The starting design, a 63-residue minibinder, laid its first helix against a helical patch of a luciferase-like monooxygenase family protein from Actinomycetes and paired two of its strands with strands of that target.

Starting design: GKSFDELVQEVKALLKKLGVKYLLVPPDMTSEEVQKSIPFIDDDDRVHFIKEDGSVATYPLSN

Target: MRIGTTLSYAGGFTEVVDELAELEKIGLDIAFVAEAYSYDAASQLGYLAAKTSTVKLASGIFQLYTRTPTLLAMTAAGLDYVSGGRFVLGIGASGPR

On helix 1, binder residues from Phe4 to Leu18 covered the target's Leu64, Tyr65, Pro69, Ala73 and Ala77. Strand 1 made backbone hydrogen bonds with target Leu89 and Ile91, and strand 2 with target Arg2 and Gly4. The binder's Leu23, Pro39, Val47 and Phe49 gathered around target Phe32. All structures and binding effects described here were predicted by a model, not established by experiment.

Round 1 combined Leu15Val and Pro26Gly. Leu15 touched target Ala73 and Leu89, while Pro26, in a loop, had no steady partner. The pair was flagged for a large predicted affinity gain and became the incumbent, the design on which further changes were made. Val15 kept target Ala73, and Gly26 grazed target Ala93. A better helix fit or a freer loop may have helped.

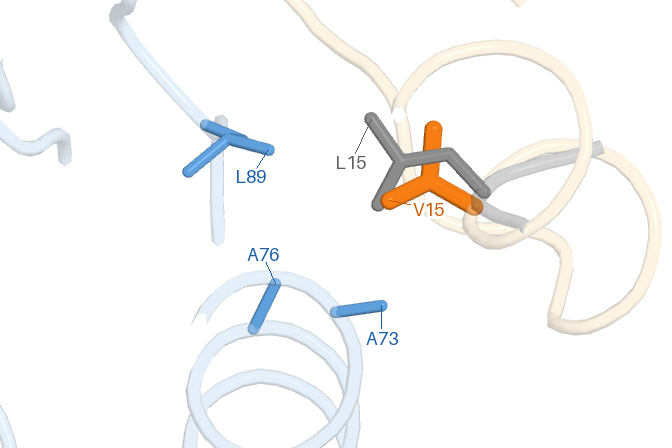
Leu15Val beside target Ala73, Ala76 and Leu89, with the old side chain gray, the new one orange and target residues blue. These views use one predicted model apiece and draw its polar contacts as dashes; only those that persist from model to model count as bonds in the text.

Round 2 tried Val15Leu, Thr30Ser, Ser31Glu and Gln35Ile. In helix 2, Ser31 and Gln35 hydrogen-bonded to the target backbone at Ile61 and Leu7, respectively. With these changes, recognition was predicted to deteriorate sharply. Both bonds disappeared, although Glu31 found the backbone of target Glu35. Their loss, or the restored leucine, may have been responsible.

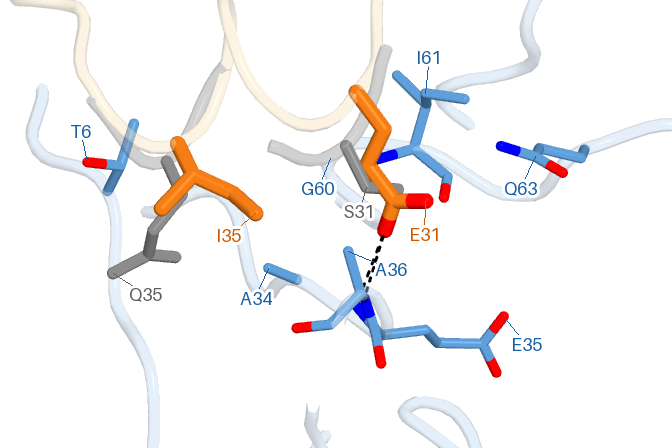
Ser31Glu and Gln35Ile near target Thr6, Ala34, Glu35 and Ile61.

Round 3 made Glu10Phe, beside target Pro69, and Pro39Lys, where proline lay against target Gly4, Thr5, Thr6 and Phe32. Calculations indicated that the pair strongly disfavored complex formation. Phe10 kept its partner, and Lys39 hydrogen-bonded to target Thr6, but placing a charge beside target Phe32 was plausibly costly.

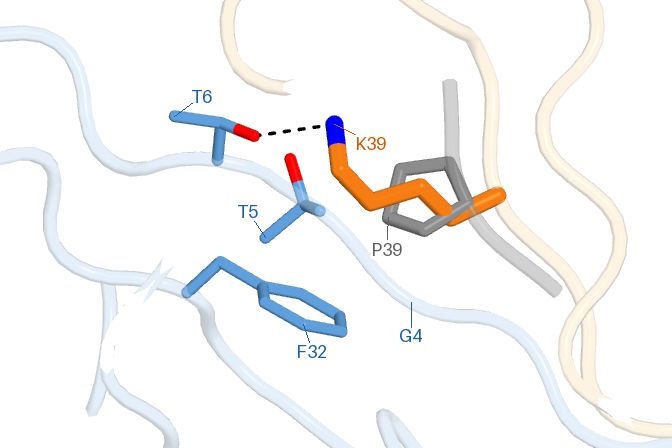
Pro39Lys beside target Gly4, Thr5, Thr6 and Phe32.

Round 4 introduced Leu14Ile, Phe40Asn, Ile41Met and Phe49Asn, at positions touching target Pro69, Met1, Arg2 and Phe32, respectively. The model flagged a large affinity loss. It could not place the binder reliably, so the new contacts were unknown; replacing two aromatic rings with polar groups probably removed useful packing.

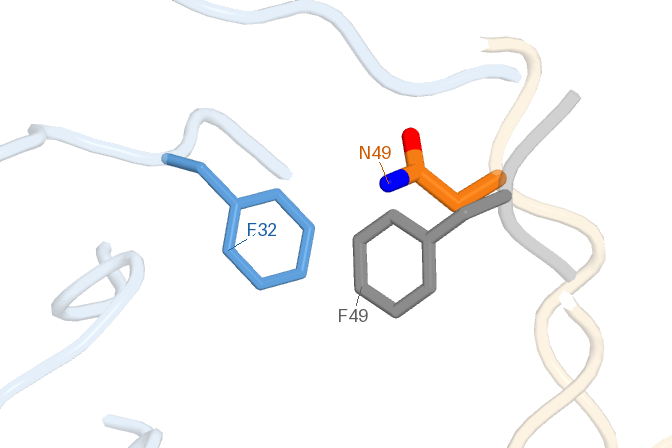
Phe49Asn near target Phe32, with the variant laid onto the earlier design's pose.

Round 5 paired Lys2Val with Leu24Val. Lys2 grazed target Tyr65, and Leu24 rested on target Ile91 and Ala93. Recognition was expected to continue essentially unaltered, and the incumbent stayed. Val24 still reached target Ile91, suggesting that a shorter side chain sufficed.

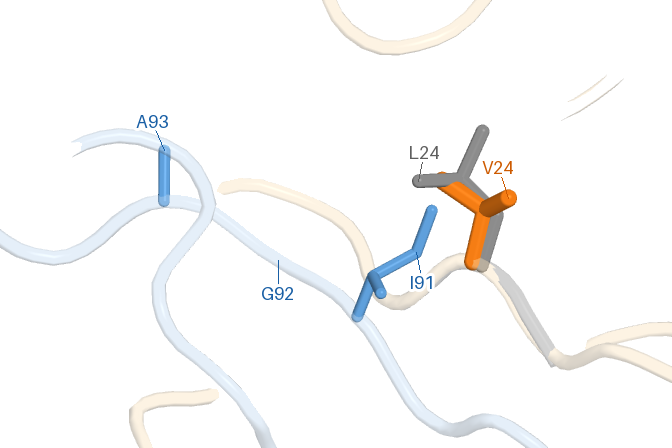
Leu24Val beside target Ile91, Gly92 and Ala93.

Round 6 combined Phe4Tyr, Leu24Val, Pro39Val and Ile41Val. Phe4 touched target Leu64, Tyr65, Gly92 and Ala93; the others occupied the paired strands. Calculations indicated that the set favored complex formation, and it became the incumbent. Tyr4 reached the target loop at Ser94 and Gly95, while Val39 and Val41 preserved the backbone pairing. Valine's preference for strands may have contributed, though no single change could be credited.

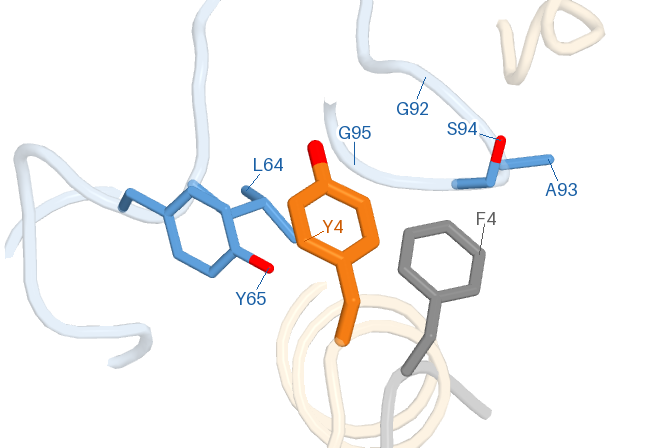
Phe4Tyr among target Leu64, Tyr65 and Gly92 through Gly95.

Round 7 applied Leu23Val and Phe49Leu to two residues resting on target Phe32. The prediction pointed to a large loss of affinity. Val23 retained its backbone bonds, but neither replacement reached the ring, suggesting that strand pairing could not substitute for hydrophobic cover.

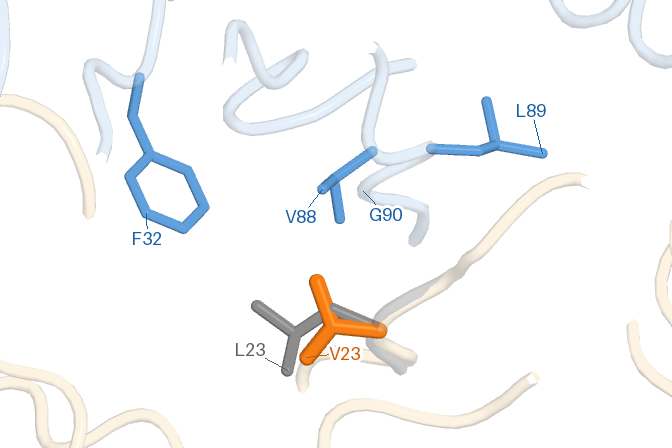
Leu23Val near target Phe32, Val88 and Leu89.

Round 8 tried Val34Tyr and Val39Tyr, where both valines touched target Phe32. Were these made, the model predicted, recognition would deteriorate greatly. Tyr34 left that ring and met target Ile61, while Tyr39 hydrogen-bonded to target Thr6. Despite the added contacts, the tyrosines may have been too bulky.

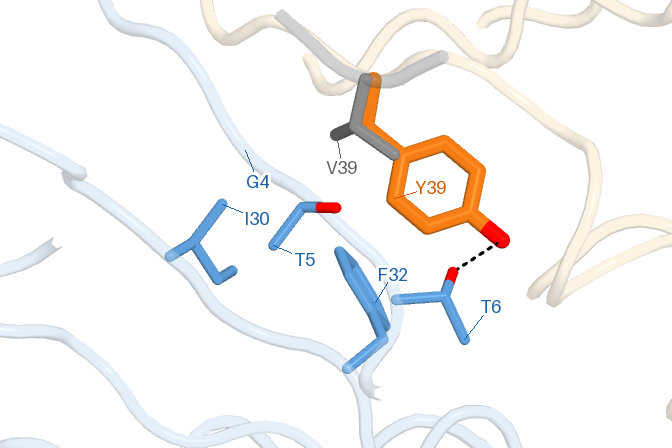
Val39Tyr beside target Gly4, Thr6 and Phe32.

Round 9 made Tyr4Phe, Ser31Pro, Gln35Ile and Val41Ile. Tyr4 lay along the target loop, and Ser31 bonded to the backbone of target Ile61. In the calculations, this set disfavored complex formation. Phe4 kept the loop contacts and Ile41 added target Ile30, but proline could not donate serine's hydrogen bond, a possible cause.

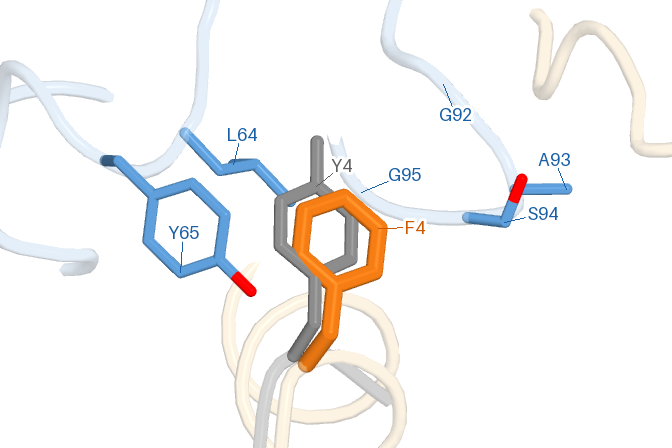
Tyr4Phe beside target Leu64, Tyr65, Ser94 and Gly95.

Round 10 combined Tyr4Phe, Met29Ile, Val39Arg and Asp42Gly. The backbones of Val39 and Asp42 bonded to target Gly4 and Arg2, respectively. A large predicted drop in affinity was flagged. Both bonds vanished, and Phe4 lost target Ser94 and Gly95. Bulky, charged arginine and flexible glycine may have loosened strand 2.

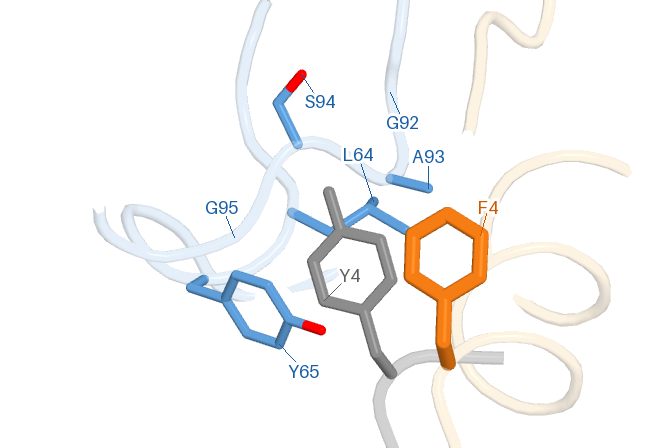
Tyr4Phe near target Leu64, Gly92 and Ala93.

Round 11 tried Gln9Glu, at a position without steady target contact, and Ser37Ala, where serine brushed target Thr6. Predicted recognition remained about the same, and neither was retained. Glu9 still lacked a partner and Ala37 remained peripheral, which probably explained the indifference.

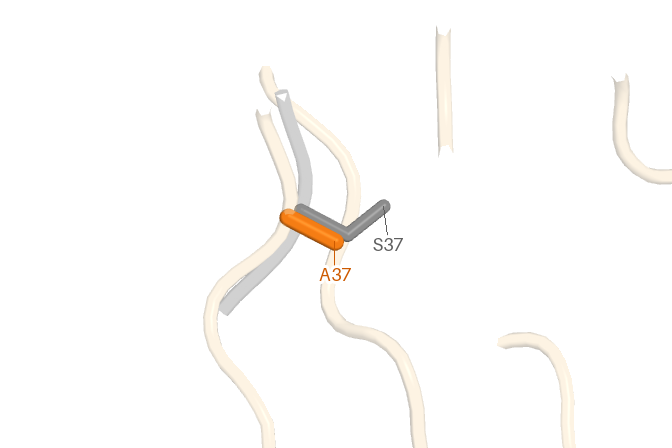
Ser37Ala, with no target residue close enough to be drawn.

Round 12 introduced Gly1Ser, Val34Ile, Gln35Ala and Leu61Ile. Gly1 had no steady partner, Val34 touched target Phe32 and Gly60, Gln35 target Ala34, and Leu61 target Val88. Calculations indicated that the set favored complex formation, making it the incumbent. Ile34 kept target Gly60, Ala35 kept a backbone bond to target Thr6, and Ser31 gained a bond to the backbone of target Gly60. Helix 2 may have seated better.

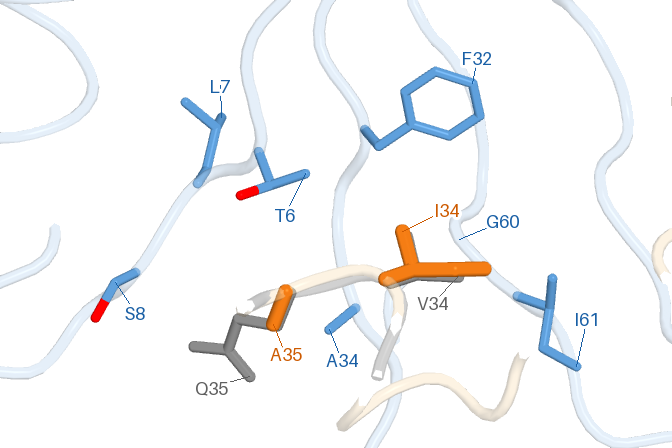
Val34Ile and Gln35Ala near target Thr6, Phe32, Ala34 and Gly60.

Round 13 made Tyr4Ser, Val25Thr, Ile34Glu and Val41Glu. Tyr4 reached from target Leu64 to Gly95, and Val25 paired with target Ile91 and Ala93. The model signaled a large affinity loss. Ser4 shed most of the ring's packing, and Thr25 lost its bond to target Ala93. Glu41 formed salt bridges with target Arg2 and Lys56 but approached target Asp29, whose like charge may have offset them.

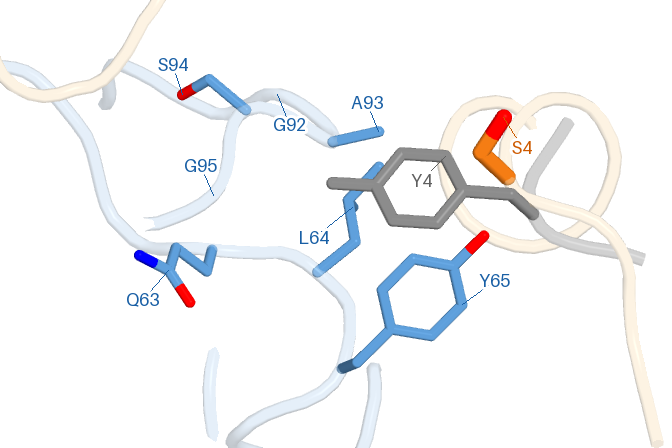
Tyr4Ser beside target Leu64, Tyr65 and Ala93.

Round 14 combined Tyr4Asn, Val25Leu, Pro27Lys and Val41Trp. Pro27 grazed target Ser94, and Val41 rested on target Arg2. With these in place, recognition was expected to worsen greatly. Asn4 hydrogen-bonded to the target loop but lost target Leu64, while Trp41 spread onto target Asp29, Ile30 and Lys56. Polar bonds perhaps made a poor replacement for the ring at position 4.

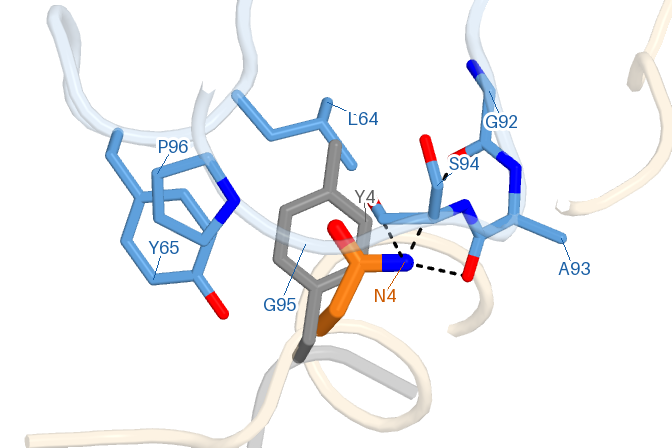
Tyr4Asn near target Leu64, Tyr65 and Gly92 through Pro96.

Round 15 tried Tyr4Phe, Leu23Tyr, Pro27Ser and Val41Lys. Leu23 touched target Phe32, and Val41 paired with target Arg2. Complex formation was computed to be less favorable. Tyr23 reached further, bonding to the backbone of target Ser59, and Lys41 traded its backbone pairing for a salt bridge with target Asp29. Crowding or the lost pairing could have been responsible.

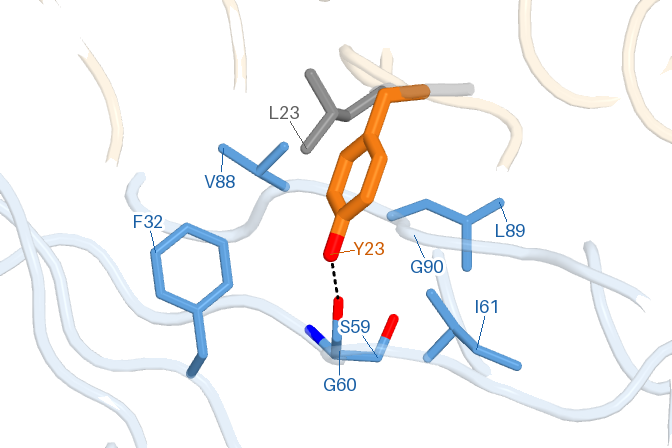
Leu23Tyr among target Phe32, Ser59, Ile61 and Val88.

Round 16 paired Ala35Gln, beside target Thr6, with Val47Trp, where valine on strand 3 touched target Phe32. The pair was flagged for a large predicted affinity loss. Trp47 added target Ile30, Ala58 and Val88, but binder Ile61 lost target Val88 and Ser31 lost its hydrogen bonds to the target. The large indole may have displaced its neighbors.

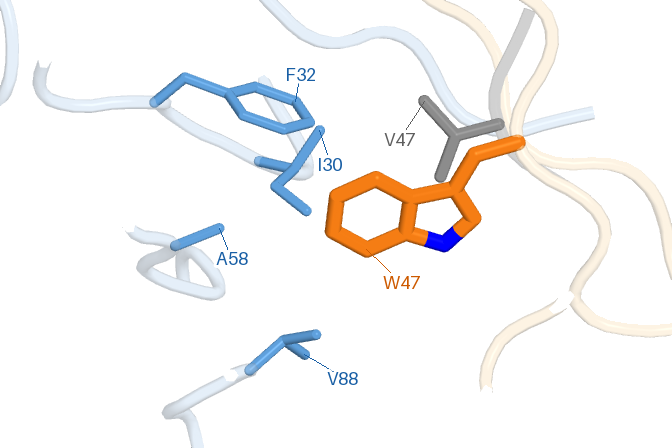
Val47Trp among target Ile30, Phe32, Ala58 and Val88.

Round 17 made Leu23Trp, Val24Tyr, Ser31Leu and Phe40Ile, at positions contacting target Phe32, Ile91, Gly60 and Met1, respectively. Modelled recognition deteriorated severely. Trp23 and Tyr24 only skimmed the target, much of strand 1's pairing disappeared, and Leu31 lacked serine's bonds. The larger rings probably pried the strands apart.

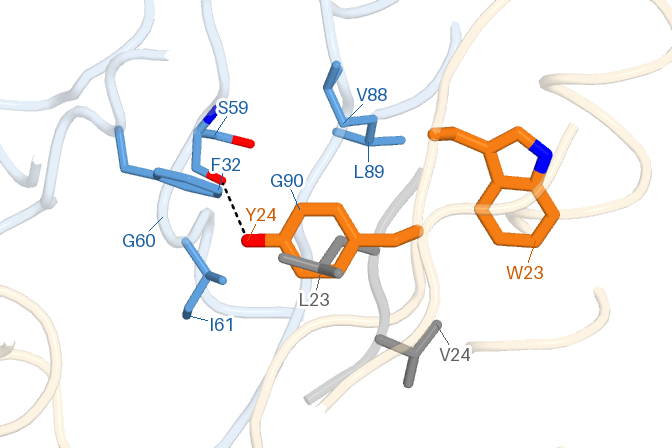
Leu23Trp and Val24Tyr near target Phe32, Val88 and Leu89, with the old binder laid onto the new pose.

Round 18 combined Leu18Ala, Ser37Ala, Phe49Leu and Ile61Lys. Leu18 covered target Ala73 and Ala77, Phe49 target Phe32, and Ile61 target Val88. Calculations indicated that the set strongly disfavored complex formation. Ala18 scarcely reached the target, and Leu49 and Lys61 lost steady contact, so reduced hydrophobic burial was the likely cause.

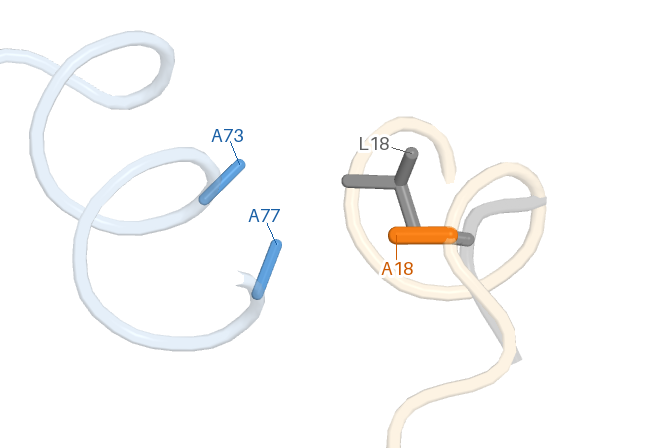
Leu18Ala beside target Ala73 and Ala77.

Round 19 tried Leu18Tyr, Ile34Leu, Ser37Asn and Asp42Leu. Ile34 touched target Gly60, and the Asp42 backbone bonded to target Arg2. The model flagged a loss of affinity. Tyr18 and Leu34 kept their partners, and Asn37 gained a backbone bond to target Thr6 while Leu42 lost its own to target Arg2. These mixed contacts did not clearly explain the result.

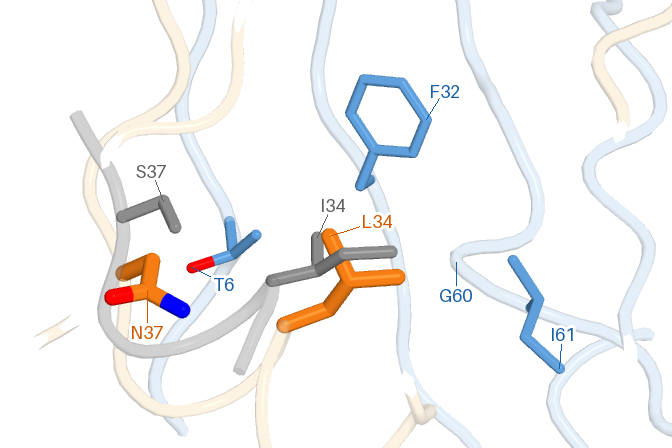
Ile34Leu and Ser37Asn near target Thr6, Phe32, Gly60 and Ile61.

The best design overall was the incumbent from round 12, predicted to bind far better than the start through a confidently modelled interface. It carried Gly1Ser, Phe4Tyr, Leu15Val, Leu24Val, Pro26Gly, Val34Ile, Gln35Ala, Pro39Val, Ile41Val and Leu61Ile.

Final design: SKSYDELVQEVKALVKKLGVKYLVVGPDMTSEEIAKSIVFVDDDDRVHFIKEDGSVATYPISN

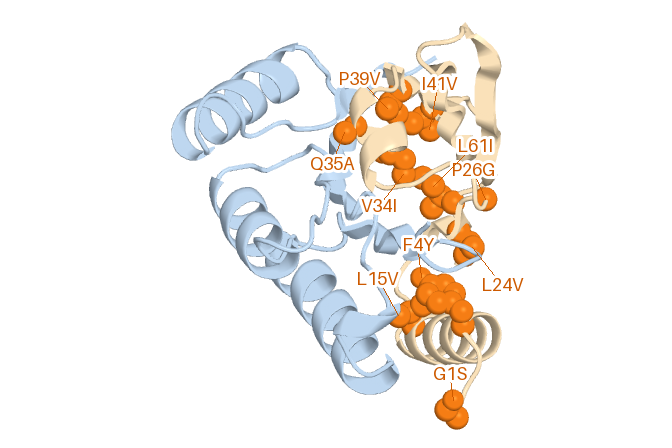
The final complex, with the target pale blue, the binder pale orange and side chains that differ from the start as orange spheres.

Taken together, the predictions favored a binder that preserved both strand pairings, with Leu23, Val24 and Val25 along target Leu89 to Ala93, and compact valines at 39 and 41 opposite target Gly4 and Arg2. They favored covering target Phe32 with Leu23, Val39, Val47 and Phe49, and target Val88 with an aliphatic residue at 61. Helix 1 fared best with tyrosine at 4, valine at 15 and leucine at 18; helix 2 with a small hydrogen-bond donor, serine, at 31, followed by isoleucine at 34 and alanine at 35.

Because the changes came in groups, each of these preferences was an inference. The predictions went against sets that shortened the cover on target Phe32, removed the ring at 4, put charges at 39 or 41, or introduced large aromatics at 23, 24, 34, 39, 41 or 47. They favored nonpolar side chains sized to leave the backbone hydrogen bonds intact, even where larger ones touched more of the target.